Q: A tryptophan on one of the target's helices lies in the site this binder covers. What are the two proteins?

A: The target is a Knr4/Smi1-like domain-containing protein from Bacilli, possibly just one domain of it, and its partner is a helical minibinder of 67 residues.

Q: The target sequence is: MEERVYYFKSLERPISNLELSEIEKKINVILPEDYKEFLLKVNVGIPKEQYLSFFIDDLNEEVILGTMLGISENKNFSLTDWNSEYQIELPYDSFVFGTEYGGGLFVMIVSGEDRGIYFWDHTFIFDQSSVDSNVYFLADNFTNFIENLYISEP

The binder starts as: KYLKQLKKILEKLNSLPPDSDEFRELIAEGNALIHRIYKSDDDDDDEEVEELAEEFEEKYEEYMEKR

Co-folded model of the target and the binder:
């Protein structure tokens, strides 16, 4: 985890544990400890120098990380604002924590049998019958997600 | 509304060095706006969205090609 934190440029000031507790209340989830550690170190982050990519086996494609959301007065970077907009479309006990450059979203389900990190390809296809083809499992937890990001070429 | 904000970001990007911190921050903000535009089906001008998204992608590529 800590070496992967180096891949990110922080766009906002560091945050406190009190501010983390406020986020949990606003988005109505209990944040995993490894994700809270990342938020305390980075808050809002973007790739520092290179593309950061995740290979999605089920798509046989890579996706490019855009922004790790956090606490910000800028609504475009704000966990609470993004989650207020997407709340009705999200599964129980989940939240959006990041964006993909190509228009997808990174979602974490924090409890239950489906606990994990997911990619949600929402931008190009709205399917009124099912969303299963637009949601892809990435990792068991946030630490695994971050450790599987890799530097890719433009 | 979001389109107007994206246009402002593109104007600023055109005047900034790609290696500047401000350029990097505006790239992240522009990417977020594009996501919000695609989520909103109320966008009245899909052709303008595509033109601005293409222009923004060119600026993003400049950012990623920088040392």
């Amino acid at each position: 985890m800590e070496e992967r934190v180096y891949y990110f440029k922080s766009l906002e000031r560091p945050i406190s544990n009190l501010e983390l507790s406020e986020i949990e209340k606003k988005i109505n989830v209990i944040l995993p400890e490894d994700y809270k550690e990342f938020l305390l170190k980075v808050n809002v982050g973007i790739p520092k120098e290179q593309y950061l990519s995740f290979f999605i086996d089920d798509l046989n494609e890579e996706v490019i990380l855009g922004t790790m959301l956090g606490i910000s007065e800028n609504k475009n970077f704000s966990l609470t604002d993004w989650n207020s907009e997407y709340q009705i479309e999200l599964p129980y006990d989940s939240f959006v924590f990041g964006t993909e450059y190509g228009g997808g979203l990174f979602v974490m389900i924090v409890s239950g049998e489906d606990r994990g990190i997911y990619f949600w390809d929402h931008t190009f296809i709205f399917d009124q019958s099912s969303v299963d083809s637009n949601v892809y499992f990435l990792a068991d937890n946030f630490t695994n997600f971050i450790e599987n990001l890799y530097i890719s070429e433009p | 509304k979001y389109l107007k904000q994206l246009k402002k970001i593109l104007e600023k990007l055109n005047s900034l060095p790609p290696d500047s911190d401000e350029f990097r921050e505006l790239i992240a903000e522009g990417n977020a706006l594009i996501h919000r535009i695609y989520k909103s089906d109320d966008d009245d001008d899909d052709e303008e969205v595509e033109e601005l998204a293409e222009e923004f992608e060119e600026k993003y590529e400049e950012y990623m090609e920088k040392r």

How do they meet?

A: The binder's second helix runs across target F77, N76 and that tryptophan, W82, while its third helix reaches target Y51 and Y101. All structures and outcomes here are model predictions, untested by experiment. Each mutant is a changed binder, compared with the baseline, the best design up to that point.

Q: Binder E29, in the second helix, hydrogen-bonds to target N74 and rests against N76 and F77. Is it true that E29→R would leave binding unaffected?

A: No, predicted binding drops, and the mutant has no reliable placement on the target. Arginine is longer and oppositely charged, so it probably cannot replace glutamate as an acceptor for the asparagine's hydrogen bond.

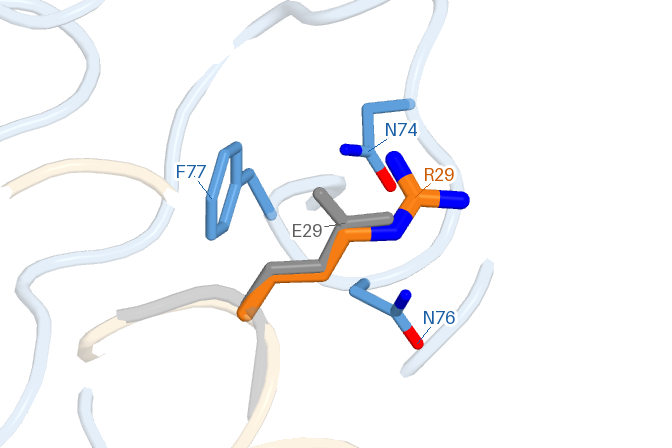
E29→R laid onto the earlier design's pose near target N74, N76 and F77, with the old side chain gray, the new one orange and target residues blue. Each close-up shows one of several predicted models, with close polar atoms joined by dashes; the discussion ignores those that don't recur across predictions.

Q: In the same helix, A28 touches target F77, while R36 contacts target K75 and W82 and forms a salt bridge with E85. Does A28→W with R36→A tend to improve or spoil binding?

A: It tends to spoil predicted binding, leaving the docking uncertain. Tryptophan may be too bulky, and alanine cannot make the salt bridge, but their effects are not separated here.

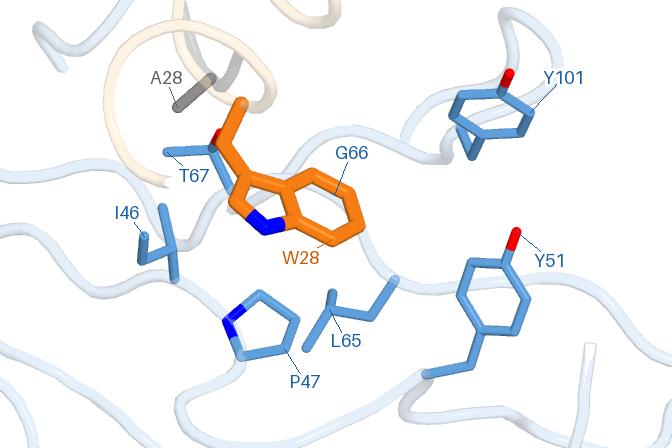
A28→W with target I46, P47, Y51, T67 and Y101.

Q: Tell me whether A28→V alone, beside target F77, leaves binding better or worse than the baseline.

A: Worse, by prediction, again without a dependable pose. Valine adds only two carbons, which suggests that the helix lies too close to the target here for a branched side chain.

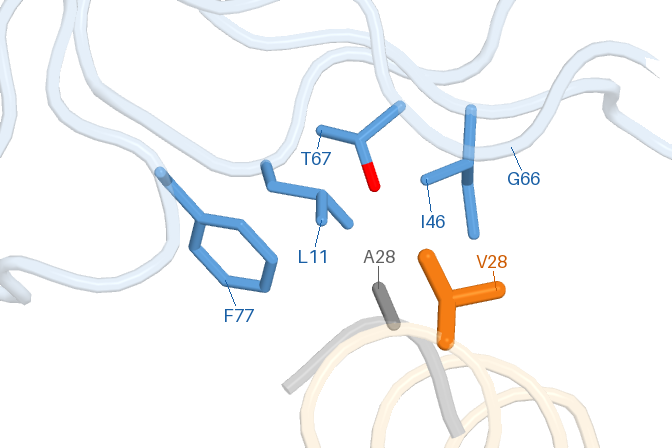
A28→V with target L11, I46, T67 and F77.

Q: E25, a turn earlier, leans on target L11. How does E25→V alter recognition of the target?

A: Predicted recognition is essentially unchanged, so E25 stays. Valine keeps the L11 contact and also reaches target F77. It suits these hydrophobic neighbours, but brings no evident benefit.

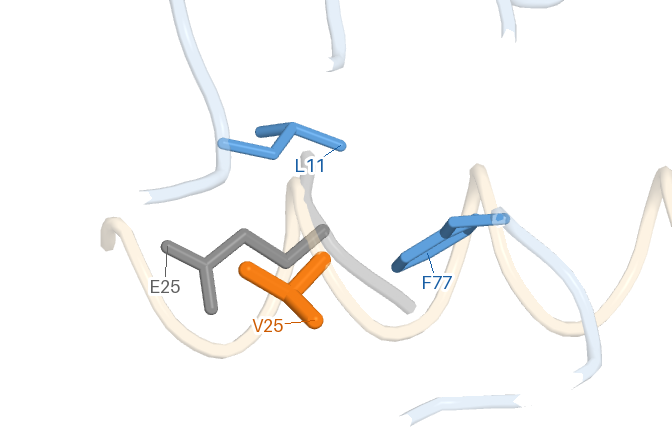
E25→V with target L11 and F77.

Q: Y60, in the binder's third helix, lies against target Y51 and Y101. Would Y60→R, together with E29→R beside target N74, N76 and F77, leave binding unaffected?

A: No, computed binding drops and no convincing complex emerges. E29→R does that by itself, so this says little about position 60.

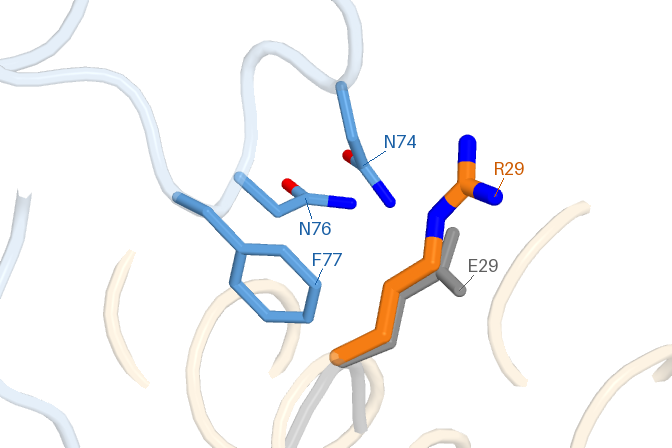
E29→R laid onto the earlier design's pose near target N74, N76 and F77.

Q: A32, midway along the second helix, touches target N76. Could you let me know whether A32→N tends to improve or spoil binding?

A: It improves predicted binding greatly, and this mutant becomes the baseline. N32 hydrogen-bonds to target T67, T99 and the N76 backbone, and nestles against W82. An amide can both donate and accept hydrogen bonds, so it probably satisfies polar groups that alanine cannot. Elsewhere, binder Q5 bonds to target N76, binder R24 reaches target I46, and binder E25 pairs with target K9, though binder H35, R36 and Y60 each lose a contact.

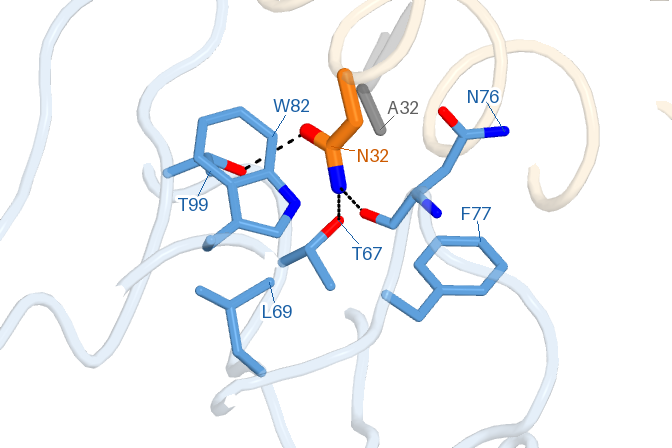
A32→N with target T67, N76, W82 and T99.

Q: L33 rests on target N76. H35 now touches target W82 and L105 and hydrogen-bonds to Y86 and the G103 backbone. Does L33→E with H35→Q leave binding better or worse?

A: Worse, in the model. E33 hydrogen-bonds to target N76, but binder Q5 and E29 lose their bonds to it. Q35 keeps W82 and G103 and bonds to the target's E100 backbone, while losing Y86 and L105. The new bonds apparently do not repay the losses, and either edit could be responsible.

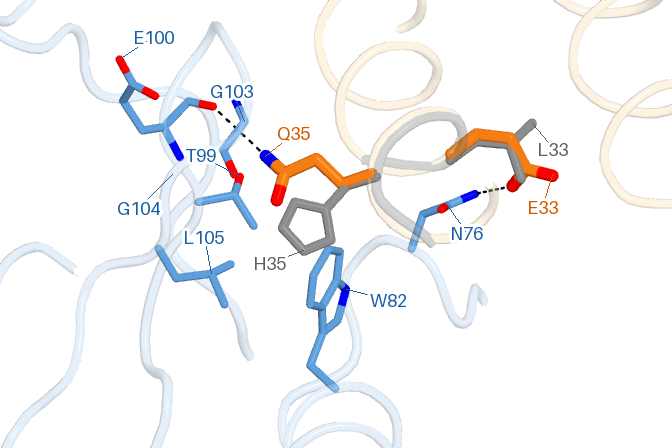
H35→Q and L33→E with target N76, W82, E100, G103 and L105.

Q: How does L33→Y alone, at that contact with target N76, alter recognition?

A: Predicted recognition worsens sharply. Y33 still touches N76 and bonds to it through its own backbone, but the side-chain bonds from binder Q5 and E29 are lost again. Both replacements for leucine may disturb the network around this asparagine.

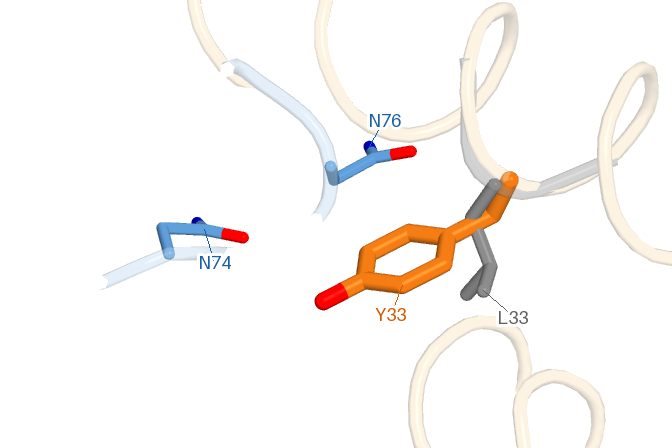
L33→Y with target N74 and N76.

Q: In this baseline, E29 hydrogen-bonds to both N74 and N76 of the target and touches F77. Is it true that E29→R would leave binding unaffected here?

A: No, expected binding falls steeply, with no trustworthy pose. Even with N32 in place, the binder seems to need an acceptor facing these asparagines.

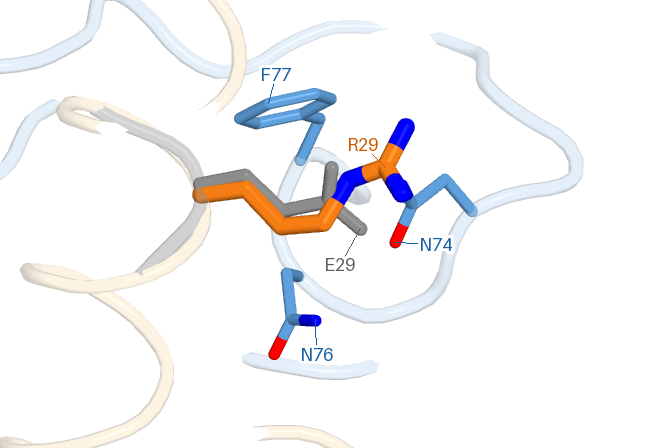
E29→R with target N74, N76 and F77.

Q: M64, in the third helix, contacts target Y51 and I64. Does M64→W tend to improve or spoil binding?

A: It seems to do neither in the predictions, so M64 stays. W64 keeps both contacts, adds target Y101 and makes a backbone hydrogen bond to Y51. This edge of the site appears to have room for bulk without rewarding it.

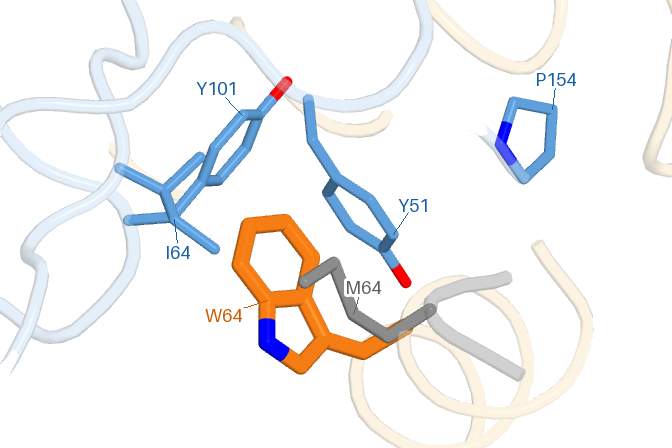
M64→W with target Y51, I64, Y101 and P154.

Q: Next door, Y63 only grazes target Y51. Tell me whether Y63→Q leaves binding better or worse.

A: Neither; modelled binding looks about equal, and the baseline stands. Q63 bonds to Y51 through its own backbone, and the aromatic ring was probably contributing little.

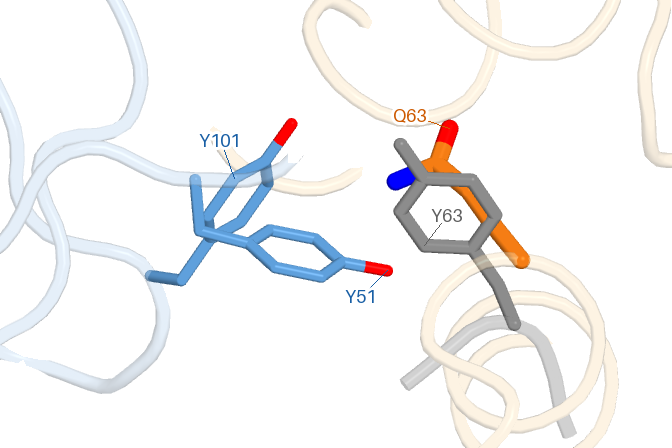
Y63→Q with target Y51 and Y101.

Q: A28 now just brushes target I46, T67, F77 and Y101. How does A28→R alter recognition?

A: Predicted recognition is much worse, and the binder finds no settled position. As with tryptophan and valine, crowding is the likely cause. Alanine's light contacts need not mean there is space to fill.

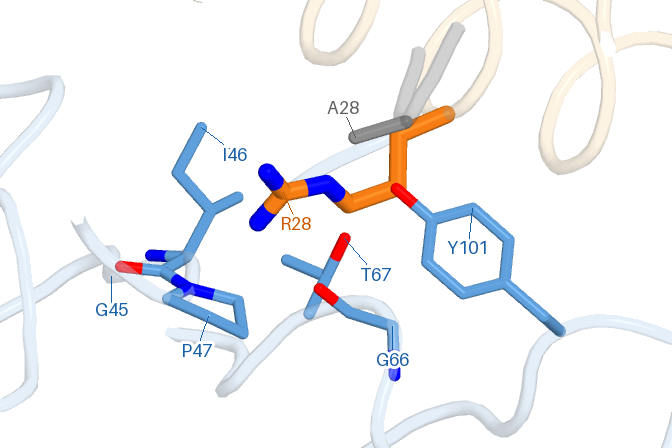
A28→R laid onto the earlier design's pose near target I46, P47, T67 and Y101.

Q: R24, in the second helix, touches target I46 and bonds to the K48 backbone. H35 sits among target W82, Y86, G103 and L105. Would R24→Q with H35→I leave binding unaffected?

A: No, predicted binding rises, and both edits enter the baseline. Q24 keeps arginine's contacts and adds a bond to the target's P47 backbone. I35 gives up histidine's hydrogen bonds and fits against target W82, T99 and G103. Removing positive charge near target K48 may help, as may a hydrophobic side chain beside the tryptophan, but neither edit is tried alone.

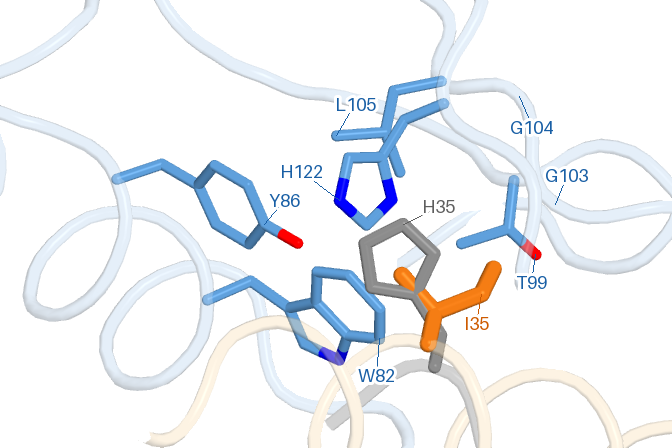
H35→I with target W82, Y86, T99, G103 and L105.

Q: K39, further along that helix, touches target Y86 and forms a salt bridge with E89. Does K39→H tend to improve or spoil binding?

A: Neither, as computed, so K39 remains. H39 hydrogen-bonds to target E85 and E89 and touches Y86 and H122. Those bonds may roughly make up for the salt bridge.

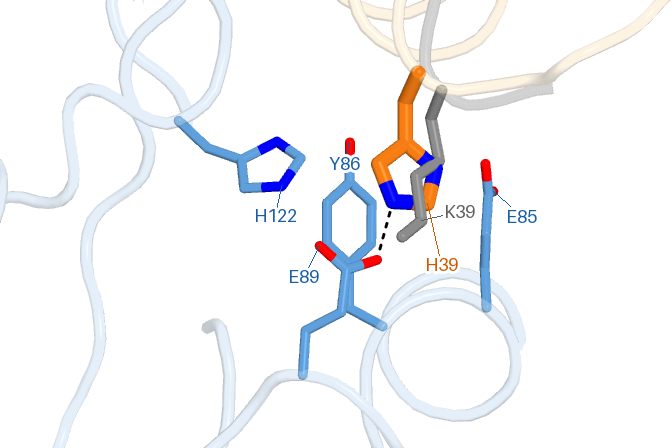
K39→H with target E85, Y86, E89 and H122.

Q: I27, also in the second helix, lies against target Y101. Does I27→Q leave binding better or worse than the baseline?

A: Worse, the model predicts. Q27 hardly reaches the ring, and binder N31 loses its bond to the target's E100 backbone, among other shifts. A hydrophobic side chain probably covers the tyrosine better and steadies this stretch.

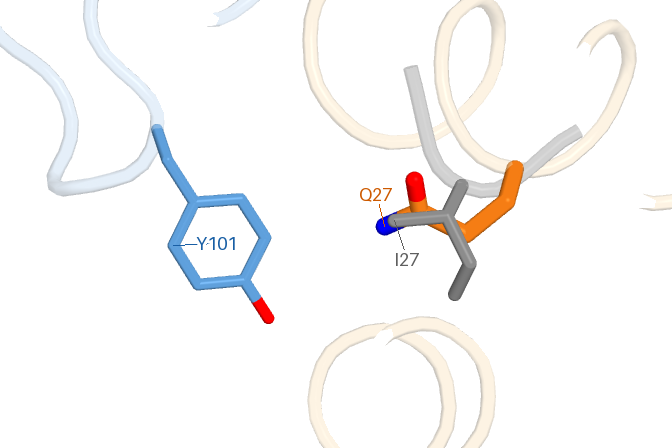
I27→Q with target Y101.

Q: K66, in the binder's tail, has no lasting contact with the target. How does K66→N alter recognition?

A: Predicted recognition is about the same, and the edit is not kept. N66 only skims target Q50, probably too lightly to matter.

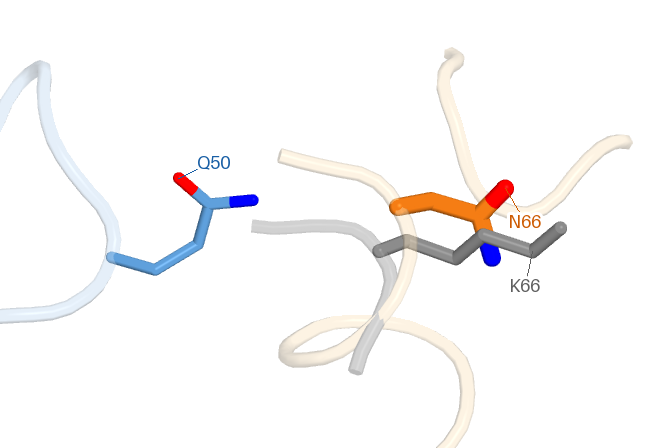
K66→N with target Q50.

Q: E29 still bonds to target N74 and N76, while E50, in the third helix, makes no regular target contact. Is it true that E29→Q with E50→A would leave binding unaffected?

A: No, modelled binding drops. Q29 keeps target N74 and F77 but loses N76, as does binder Q5, and A50 remains out of contact. A neutral amide may hold the two asparagines less well than a carboxylate, although an indirect effect of E50→A cannot be excluded.

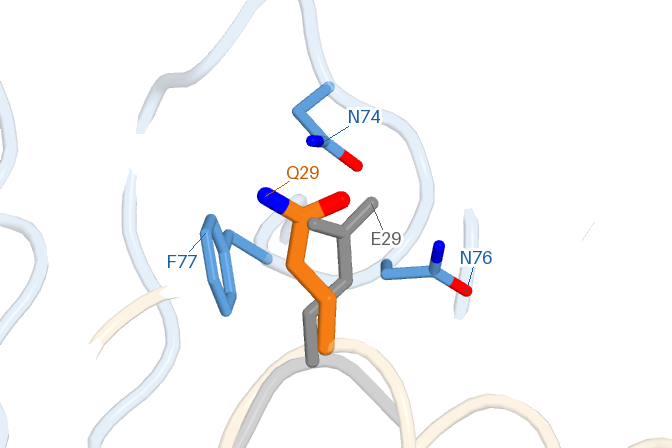
E29→Q with target N74, N76 and F77.

Q: K1, at the binder's N-terminus, has no persistent target contact. Does K1→G tend to improve or spoil binding?

A: It tends to improve predicted binding, and the edit is kept. G1 makes no steady contact either. Binder Q24 gains a hydrogen bond to target K9, but the contacts do not explain how such a distant edit helps.

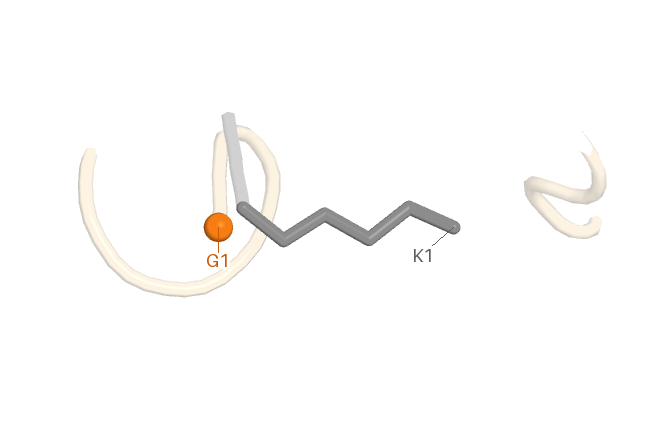
K1→G, with no target residue close enough to be drawn.

Q: Which design is best overall?

A: The one carrying K1→G, R24→Q, A32→N and H35→I. It has a confidently modelled interface and is predicted to bind far better than the starting design. Its sequence is: GYLKQLKKILEKLNSLPPDSDEFQELIAEGNNLIIRIYKSDDDDDDEEVEELAEEFEEKYEEYMEKR

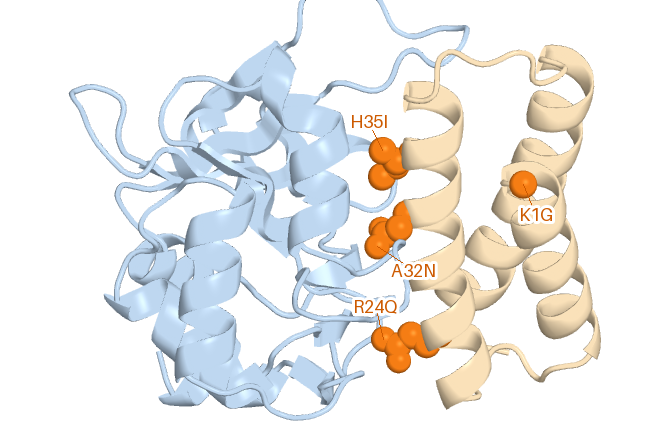
The final complex, with the target pale blue, the binder pale orange and side chains that differ from the start as orange spheres.

Q: What does this target want from a binder?

A: The predictions favor a closely seated second helix with polar side chains matched to the target's own. The clearest preferences are asparagine at binder position 32, bonding to target T67, T99 and the N76 backbone, glutamate at 29, facing target N74 and N76, and a small alanine at 28.

Around these, they favor hydrophobic residues: isoleucine at 27 on target Y101 and leucine at 33 on target N76. Glutamine at 24, along the target's backbone, and isoleucine at 35, against target W82, are favored as a pair. Binder D21 and E25 form salt bridges with target K9, and binder R36 and K39 with target E85 and E89, though positions 25 and 39 tolerate a substitute. Binder positions 63, 64 and 66 also look permissive.

The predictions argue against extra bulk at 28, arginine at 29, tyrosine at 33 and glutamine at 27, and against adding contacts at the expense of the hydrogen bonds around target N76.